# Mutating a nanobody against a Rhodoblastus acidophilus chemotaxis protein

The target, a chemotaxis protein from Rhodoblastus acidophilus: MTARPEGETDLASALERAAEALRLTSARLHRVETAISEVMRTSGGASLSHFADLQELDRSAQEVAGLADFIDQLGRRTPGAVMVDVAEAVRPLLLRDLARFLARHPTPAAAPSHAEDDDVFFAQG

The starting nanobody, numbered sequentially along its chain: EVQLVESGGGLVQAGGSLRLSCAASGRTESIYVMGWFRQAPGKERTFVARIYTRNGRTYYADSVKGRFTISRDNAKNTVYLQMNSLKPEDTAIYYCAALAALDYSDEKEYWGQGTQVTVSS

Predicted structure:
């Protein structure tokens, strides 16, 4: 029994990366809200229905940030020895940049140079 | 967009202590992880420690647990590596590294130039 499967990482680190992805998503939603508000202001027409839609967008951003905080707390309370197969967990995701972010691999054992994609070096704890 | 500058390396006797610093500048608000790696002569670069800036959680390589402490300065984007009970096998070039993102599709890694730590017996 020599090797752990490729794509395994500790659960706490996986949860922390998921929390960070959610925080980045919340920040994106806030940027979109700001951009839409500016377009509505400069086009001379805000309506109550448009304002209500922007309020729902803001609520969604807050919900995503809250989920990130919750997942972060779960990660802080997760023993470091619990291992999960993140590579399998991200396989069905349609957004491949999200999948790549979530599945950042452990540091390569033998290759210190950054010849191709070396995002994996921060996944190891 | 992010620059990392290490300092604090040097020569120290076995059993001694040394503190490394890494100052980050540029677009530092996007940094969410900073850490230290080291490379001994003739060997590959290996993980030493990292700290998540948002929640402060730290991770250590088994070989340094209990001897090294990573921390950050709340007032600046500076991380430290306090190295105690140093051994000759800790001799290496120590590199600061950071992960930064404004979006998960645009994550970048940054490396400092390295600082030499030499532990004499």

All structures and changes in binding described here are computational predictions, unconfirmed by measurement.

## 1. What does Y32D do in CDR1?

Prediction: Y32D is computed to be about neutral, so the starting design remains the baseline. The binder's Tyr32 hydrogen-bonds to target Arg17 and rests against Glu20 and Phe101. Aspartate makes a salt bridge with Arg17 but gives up Phe101, and the shifted binder loses contacts elsewhere. These gains and losses may cancel.

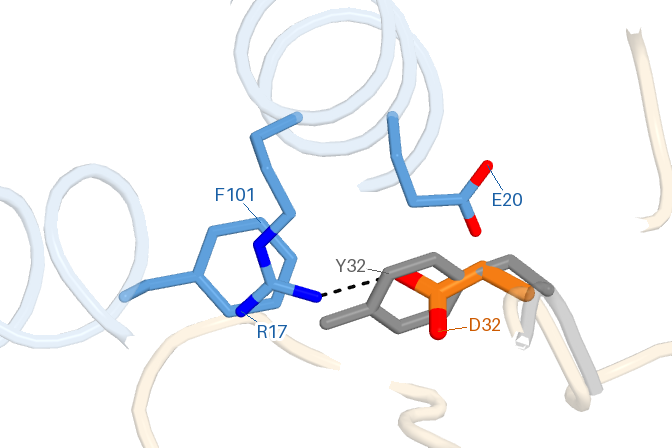
Y32D near target Arg17, Glu20 and Phe101, with the old binder overlaid on the new pose (old side chain gray, new orange, target residues blue). In every panel, a dashed line is a polar contact in that particular model; the text follows the consensus of the predictions, so the two can differ.

## 2. How does Y52R/L99N/E107G fare?

Prediction: The trio is computed to be unfavorable. In the baseline, binder Tyr52 touches target Glu16, Leu99 lies against target Arg104 and Phe122, and Glu107 forms salt bridges with target Arg17 and Arg104. Glycine cannot make those bridges, but the mutant has no reliable pose and no mutation can be singled out.

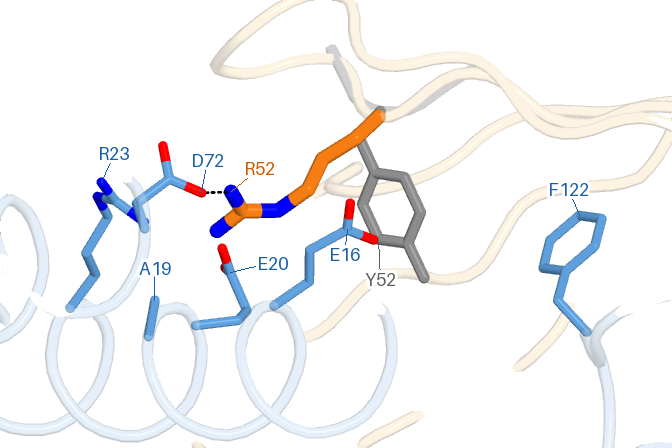
Y52R with target Glu16, Glu20, Arg23 and Asp72.

## 3. What happens with R50F in CDR2?

Prediction: R50F is computed to be unfavorable and leaves the binder's placement uncertain. Its Arg50 hydrogen-bonds to target Ser13 and touches Phe122. A phenyl ring offers no hydrogen-bond donor, suggesting that this position needs more than hydrophobic bulk.

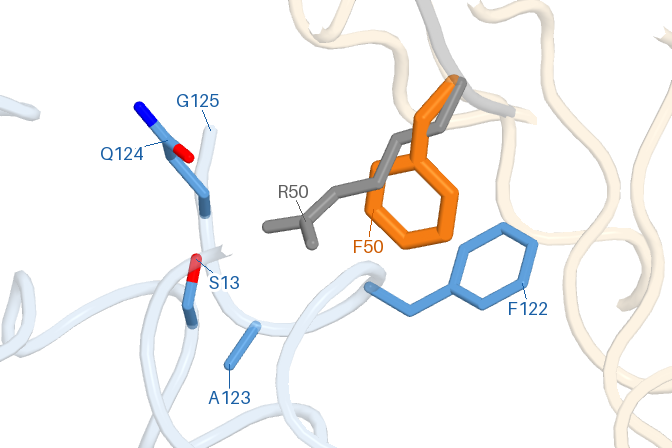
R50F overlaid on the earlier pose, with target Ser13 and Phe122.

## 4. What if E107R reverses a charge in CDR3?

Prediction: The reversal is computed to be unfavorable, with no dependable pose. The binder's Glu107 pairs with target Arg17 and Arg104. An arginine there would trade that attraction for repulsion, a likely reason for the result.

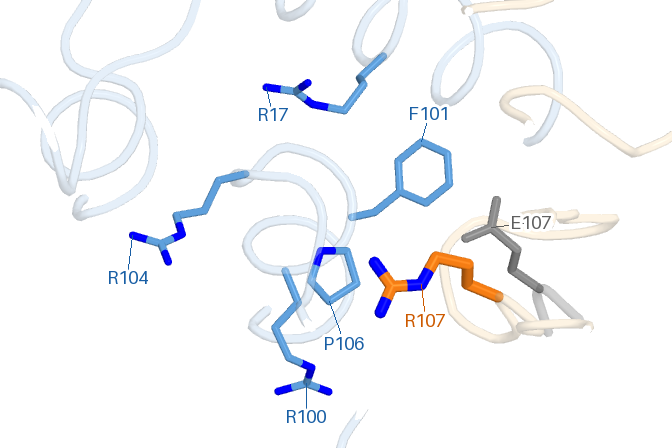
E107R with target Arg17, Phe101 and Arg104.

## 5. How do R54G/L99F work together?

Prediction: Together they are computed to be unfavorable, and the pose is unresolved. Glycine removes the salt bridge from binder Arg54 in CDR2 to target Glu20, while phenylalanine adds bulk where Leu99 meets target Arg104 and Phe122. Either could be responsible.

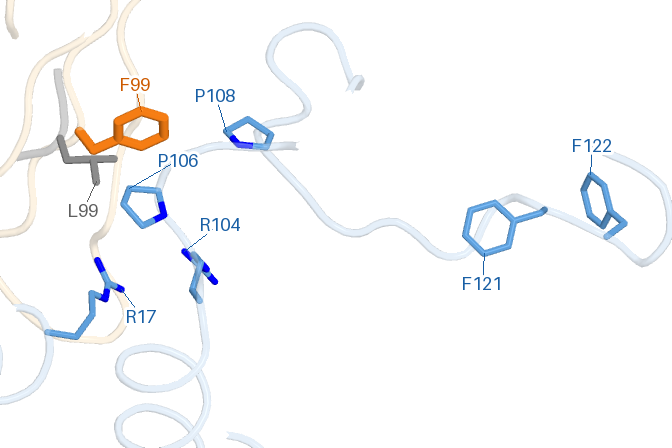
L99F with target Arg104, Phe121 and Phe122.

## 6. What does L99M change in CDR3?

Prediction: L99M is computed to make little difference, and the baseline stays. The binder shifts, and methionine only grazes target Phe122, whereas leucine sits against both Phe122 and Arg104. That particular packing therefore seems dispensable.

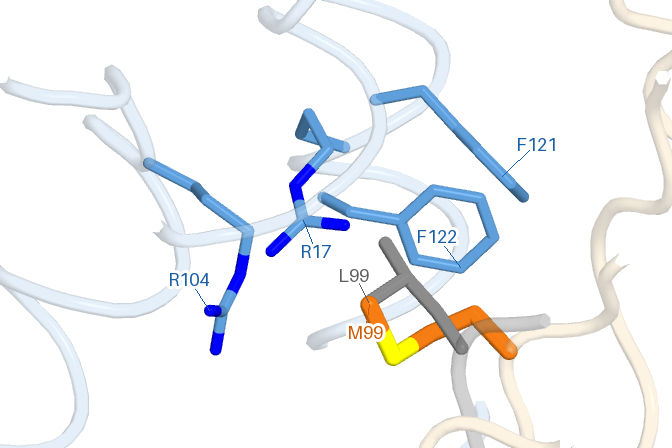
L99M with target Arg104 and Phe122.

## 7. What is the effect of R54W?

Prediction: On its own, R54W is computed to be unfavorable, yielding no trustworthy pose. The binder's Arg54 lies against target Arg23 despite their like charges, and pairs with Glu20. Tryptophan would relieve the repulsion, but losing the salt bridge or fitting a large ring apparently costs more.

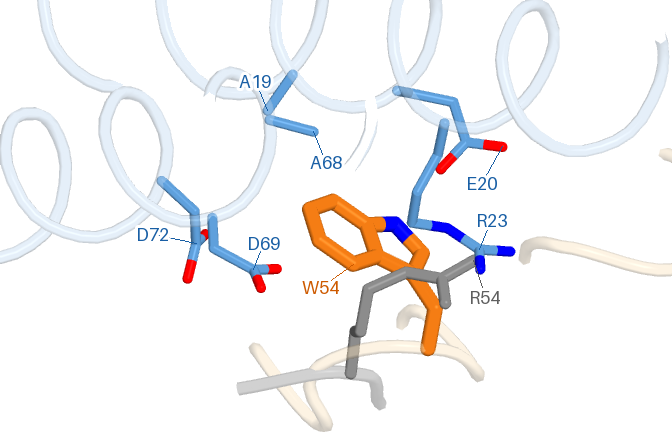
R54W with target Glu20, Arg23 and Asp72.

## 8. Where does R54F/Y59F/A98P lead?

Prediction: This mutant is computed to be strongly unfavorable and cannot be placed reliably. It removes binder Arg54's bridge to target Glu20 and the Tyr59 hydroxyl that bonds to target Ser13. Proline may also distort CDR3, where Ala98 only brushes target Phe122. Their separate costs are unknown.

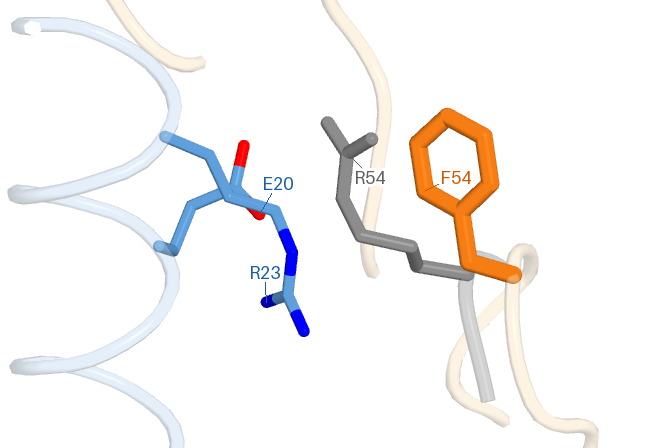
R54F overlaid on the earlier pose, with target Glu20 and Arg23.

## 9. What comes of Y59R/Y104F?

Prediction: The pair is computed to be favorable and becomes the baseline. In CDR2, position 59 swaps a hydrogen bond to target Ser13 for a salt bridge with Asp10. In CDR3, Phe104 keeps tyrosine's contacts with target Asp97, Leu98 and Phe101 and adds Ala21 and Leu24. This largely nonpolar patch plausibly suits a ring without a hydroxyl. The pose also shifts, bringing binder Tyr52 onto target Asp72, so neither mutation can take sole credit.

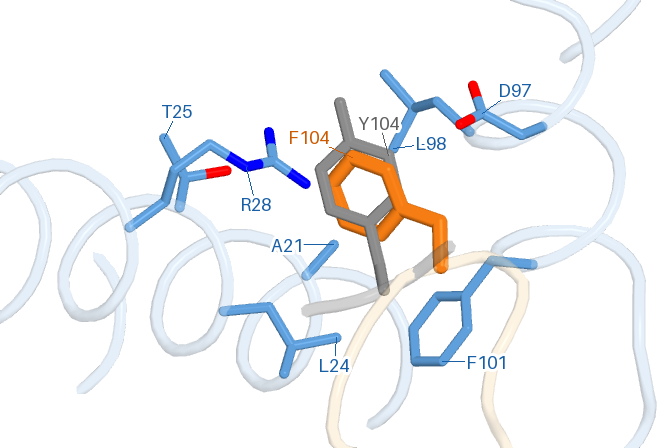
Y104F with target Ala21, Leu24, Asp97, Leu98 and Phe101.

## 10. How does the interface respond to R57H/F104E?

Prediction: The change is computed to be strongly unfavorable, with no clear pose. Binder Arg57 in CDR2 now bridges to target Asp10 and Glu16, a job ill suited to the shorter, mostly neutral histidine. Glutamate at 104 would bring a negative charge to the nonpolar patch, beside target Asp97. Both could contribute.

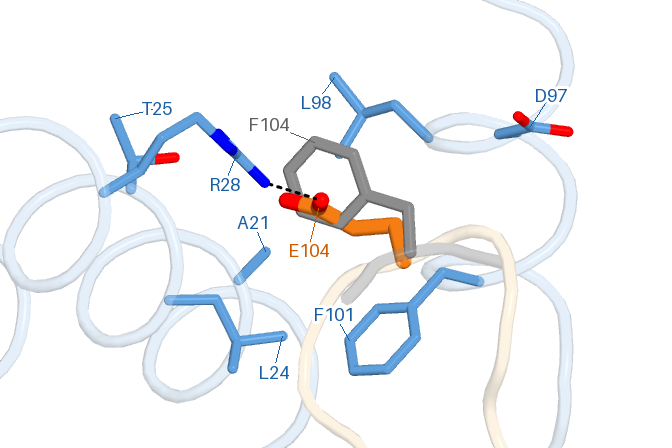
F104E with target Leu24, Asp97, Leu98 and Phe101.

## 11. What about R54K/E107Q?

Prediction: Though chemically mild, these mutations are computed to be strongly unfavorable, and the pose is uncertain. Lysine keeps binder position 54 positive but may not reproduce arginine's geometry at target Glu20. Glutamine keeps Glu107's shape without the charge that attracts target Arg17 and Arg104. The two effects cannot be separated.

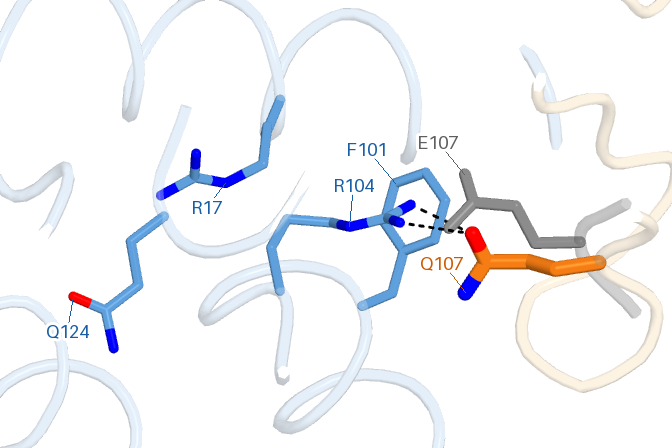
E107Q with target Arg17, Phe101 and Arg104.

## 12. What does A98I/E107Y do to CDR3?

Prediction: A98I/E107Y is computed to be strongly unfavorable and gives no credible pose. Binder Ala98 has no consistent target contact, though isoleucine could crowd the loop. Tyrosine cannot replace Glu107's bridges to target Arg17 and Arg104, a loss common to every substitution tried there.

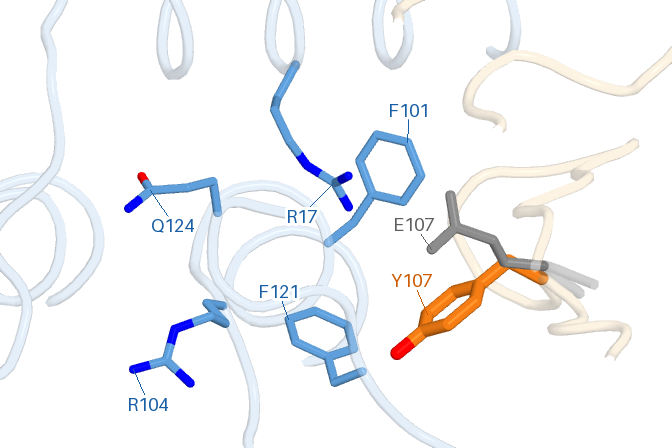
E107Y with target Arg17, Phe101 and Arg104.

## 13. What follows from Y52N in CDR2?

Prediction: Y52N is computed to be favorable and joins Y59R/Y104F in the baseline. Binder Tyr52 touches target Glu16 and hydrogen-bonds to Arg23 and Asp72, whereas asparagine hydrogen-bonds to Glu16. The pose shifts, and binder Arg50 loses its bond to target Ser13. The contacts alone do not explain the gain, though a smaller polar side chain may let the loop settle better.

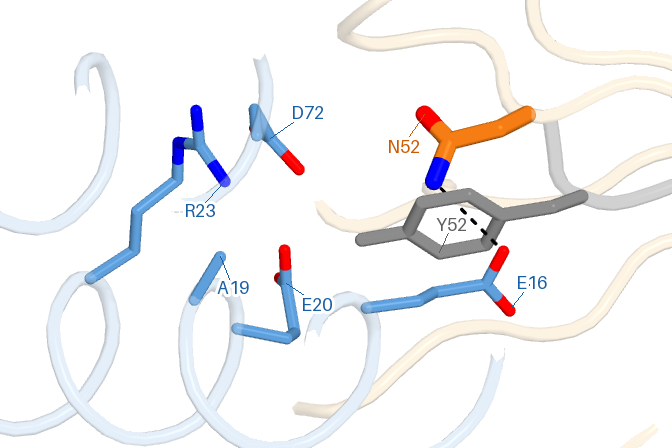
Y52N with target Glu16, Arg23 and Asp72.

## 14. How does CDR2 take R50V/R54K/N55S?

Prediction: The combination is computed to be strongly unfavorable, leaving the pose undetermined. Valine removes binder Arg50's current salt bridge with target Glu16, lysine alters the group facing target Glu20, and serine shortens Asn55, which bonds to the backbone of target Asp72. The blame cannot be assigned to any one mutation.

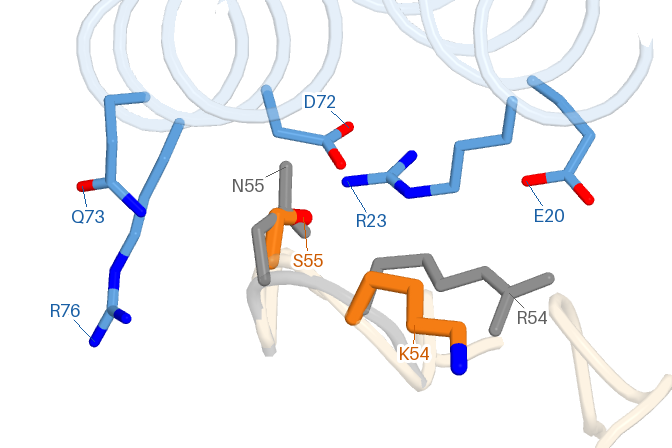
N55S and R54K overlaid on the earlier pose, with target Glu20, Arg23, Asp72 and Arg76.

## 15. What results from Y32M/F104L?

Prediction: The pair is computed to be roughly neutral and is not carried forward. Binder Met32 keeps tyrosine's contact with target Glu20 but loses Glu16 and Arg17. Leu104 still meets target Ala21, Leu98 and Phe101, but not Leu24 or Asp97. The shifted pose gains and loses other contacts, and a smaller hydrophobe at 104 appears tolerable in this setting.

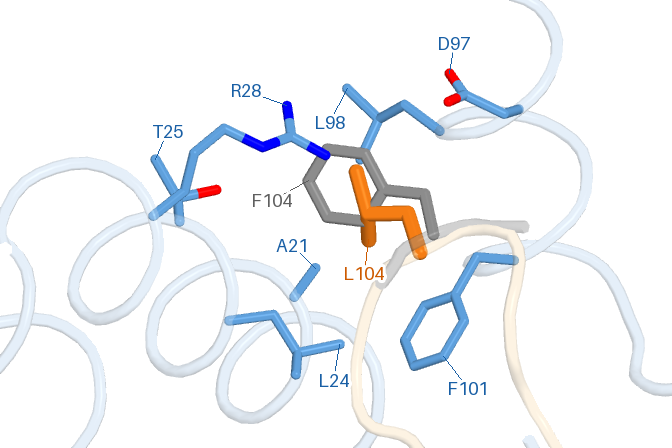
F104L with target Ala21, Leu24, Leu98 and Phe101.

## 16. What is the outcome of N55S/R59Y/D103S?

Prediction: This mutant is computed to be favorable and becomes the baseline. Binder Ser55 loses asparagine's hydrogen bond to target Asp72 but still touches it and keeps a backbone bond to Arg76. The restored Tyr59 trades the bridge to target Asp10 for hydrogen bonds to Ser13 and Glu16. In CDR3, Ser103 gives up aspartate's bridge to target Arg28 and only skims Leu24 and Phe101.

As the pose shifts, binder Val33 and Phe37 pick up target Pro106 and Ala110, while Arg50 regains target Ser13 and Arg57 loses Asp10. The new contacts may outweigh the lost salt bridges, but no mutation is isolated.

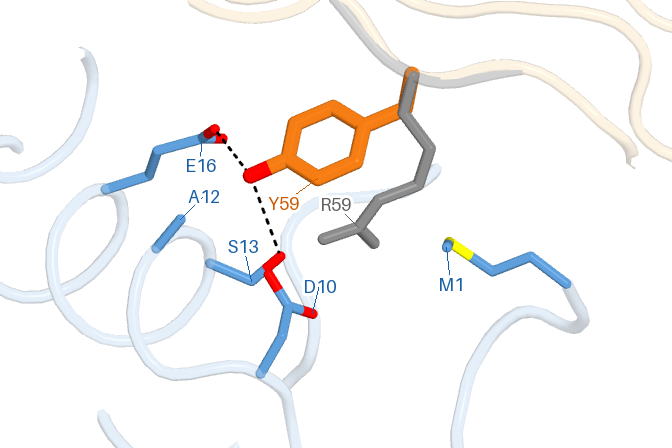
R59Y with target Asp10, Ser13 and Glu16, the old binder overlaid on the new pose.

## The best design and what the target wants

The best design carries Y52N/N55S/D103S/Y104F. It is computed to be far more favorable than the start and has a confidently predicted interface.

Its sequence: EVQLVESGGGLVQAGGSLRLSCAASGRTESIYVMGWFRQAPGKERTFVARINTRSGRTYYADSVKGRFTISRDNAKNTVYLQMNSLKPEDTAIYYCAALAALSFSDEKEYWGQGTQVTVSS

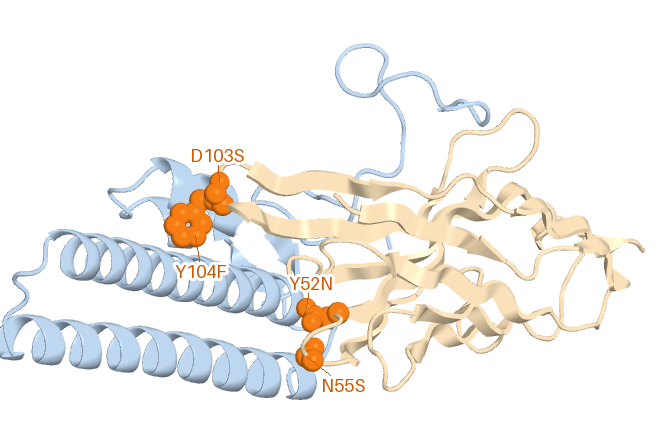
The final complex, target pale blue and binder pale orange, with side chains that differ from the start as orange spheres.

The predictions favor keeping three charged binder residues: Glu107 between target Arg17 and Arg104, Arg54 at target Glu20, and Arg50 at target Ser13 and Glu16. Each has an unfavorable single substitution supporting it. Binder Arg57, which bonds to the target backbone at Gly75, Arg76 and Thr78, also looks worth keeping, on weaker evidence.

Around target Glu16, the models favor neutral hydrogen-bonding side chains: a small asparagine at binder position 52 and, less certainly, tyrosine at 59. Position 104 suits a hydrophobe such as phenylalanine, set against target Ala21, Leu24, Leu98 and Phe101. Positions 32, 55 and 103 appear more forgiving.

Binder Phe37, Leu99, Trp111 and their neighbors supply a largely nonpolar surface for the target's tail. They meet target Pro106 to Ala110 in the final model but Phe121 and Phe122 at the start, so the exact pairing deserves caution.

The predictions argue against removing Glu107's negative charge, putting aromatic rings at binder positions 50 or 54, and, more tentatively, using lysine at 54 or an acid at 104.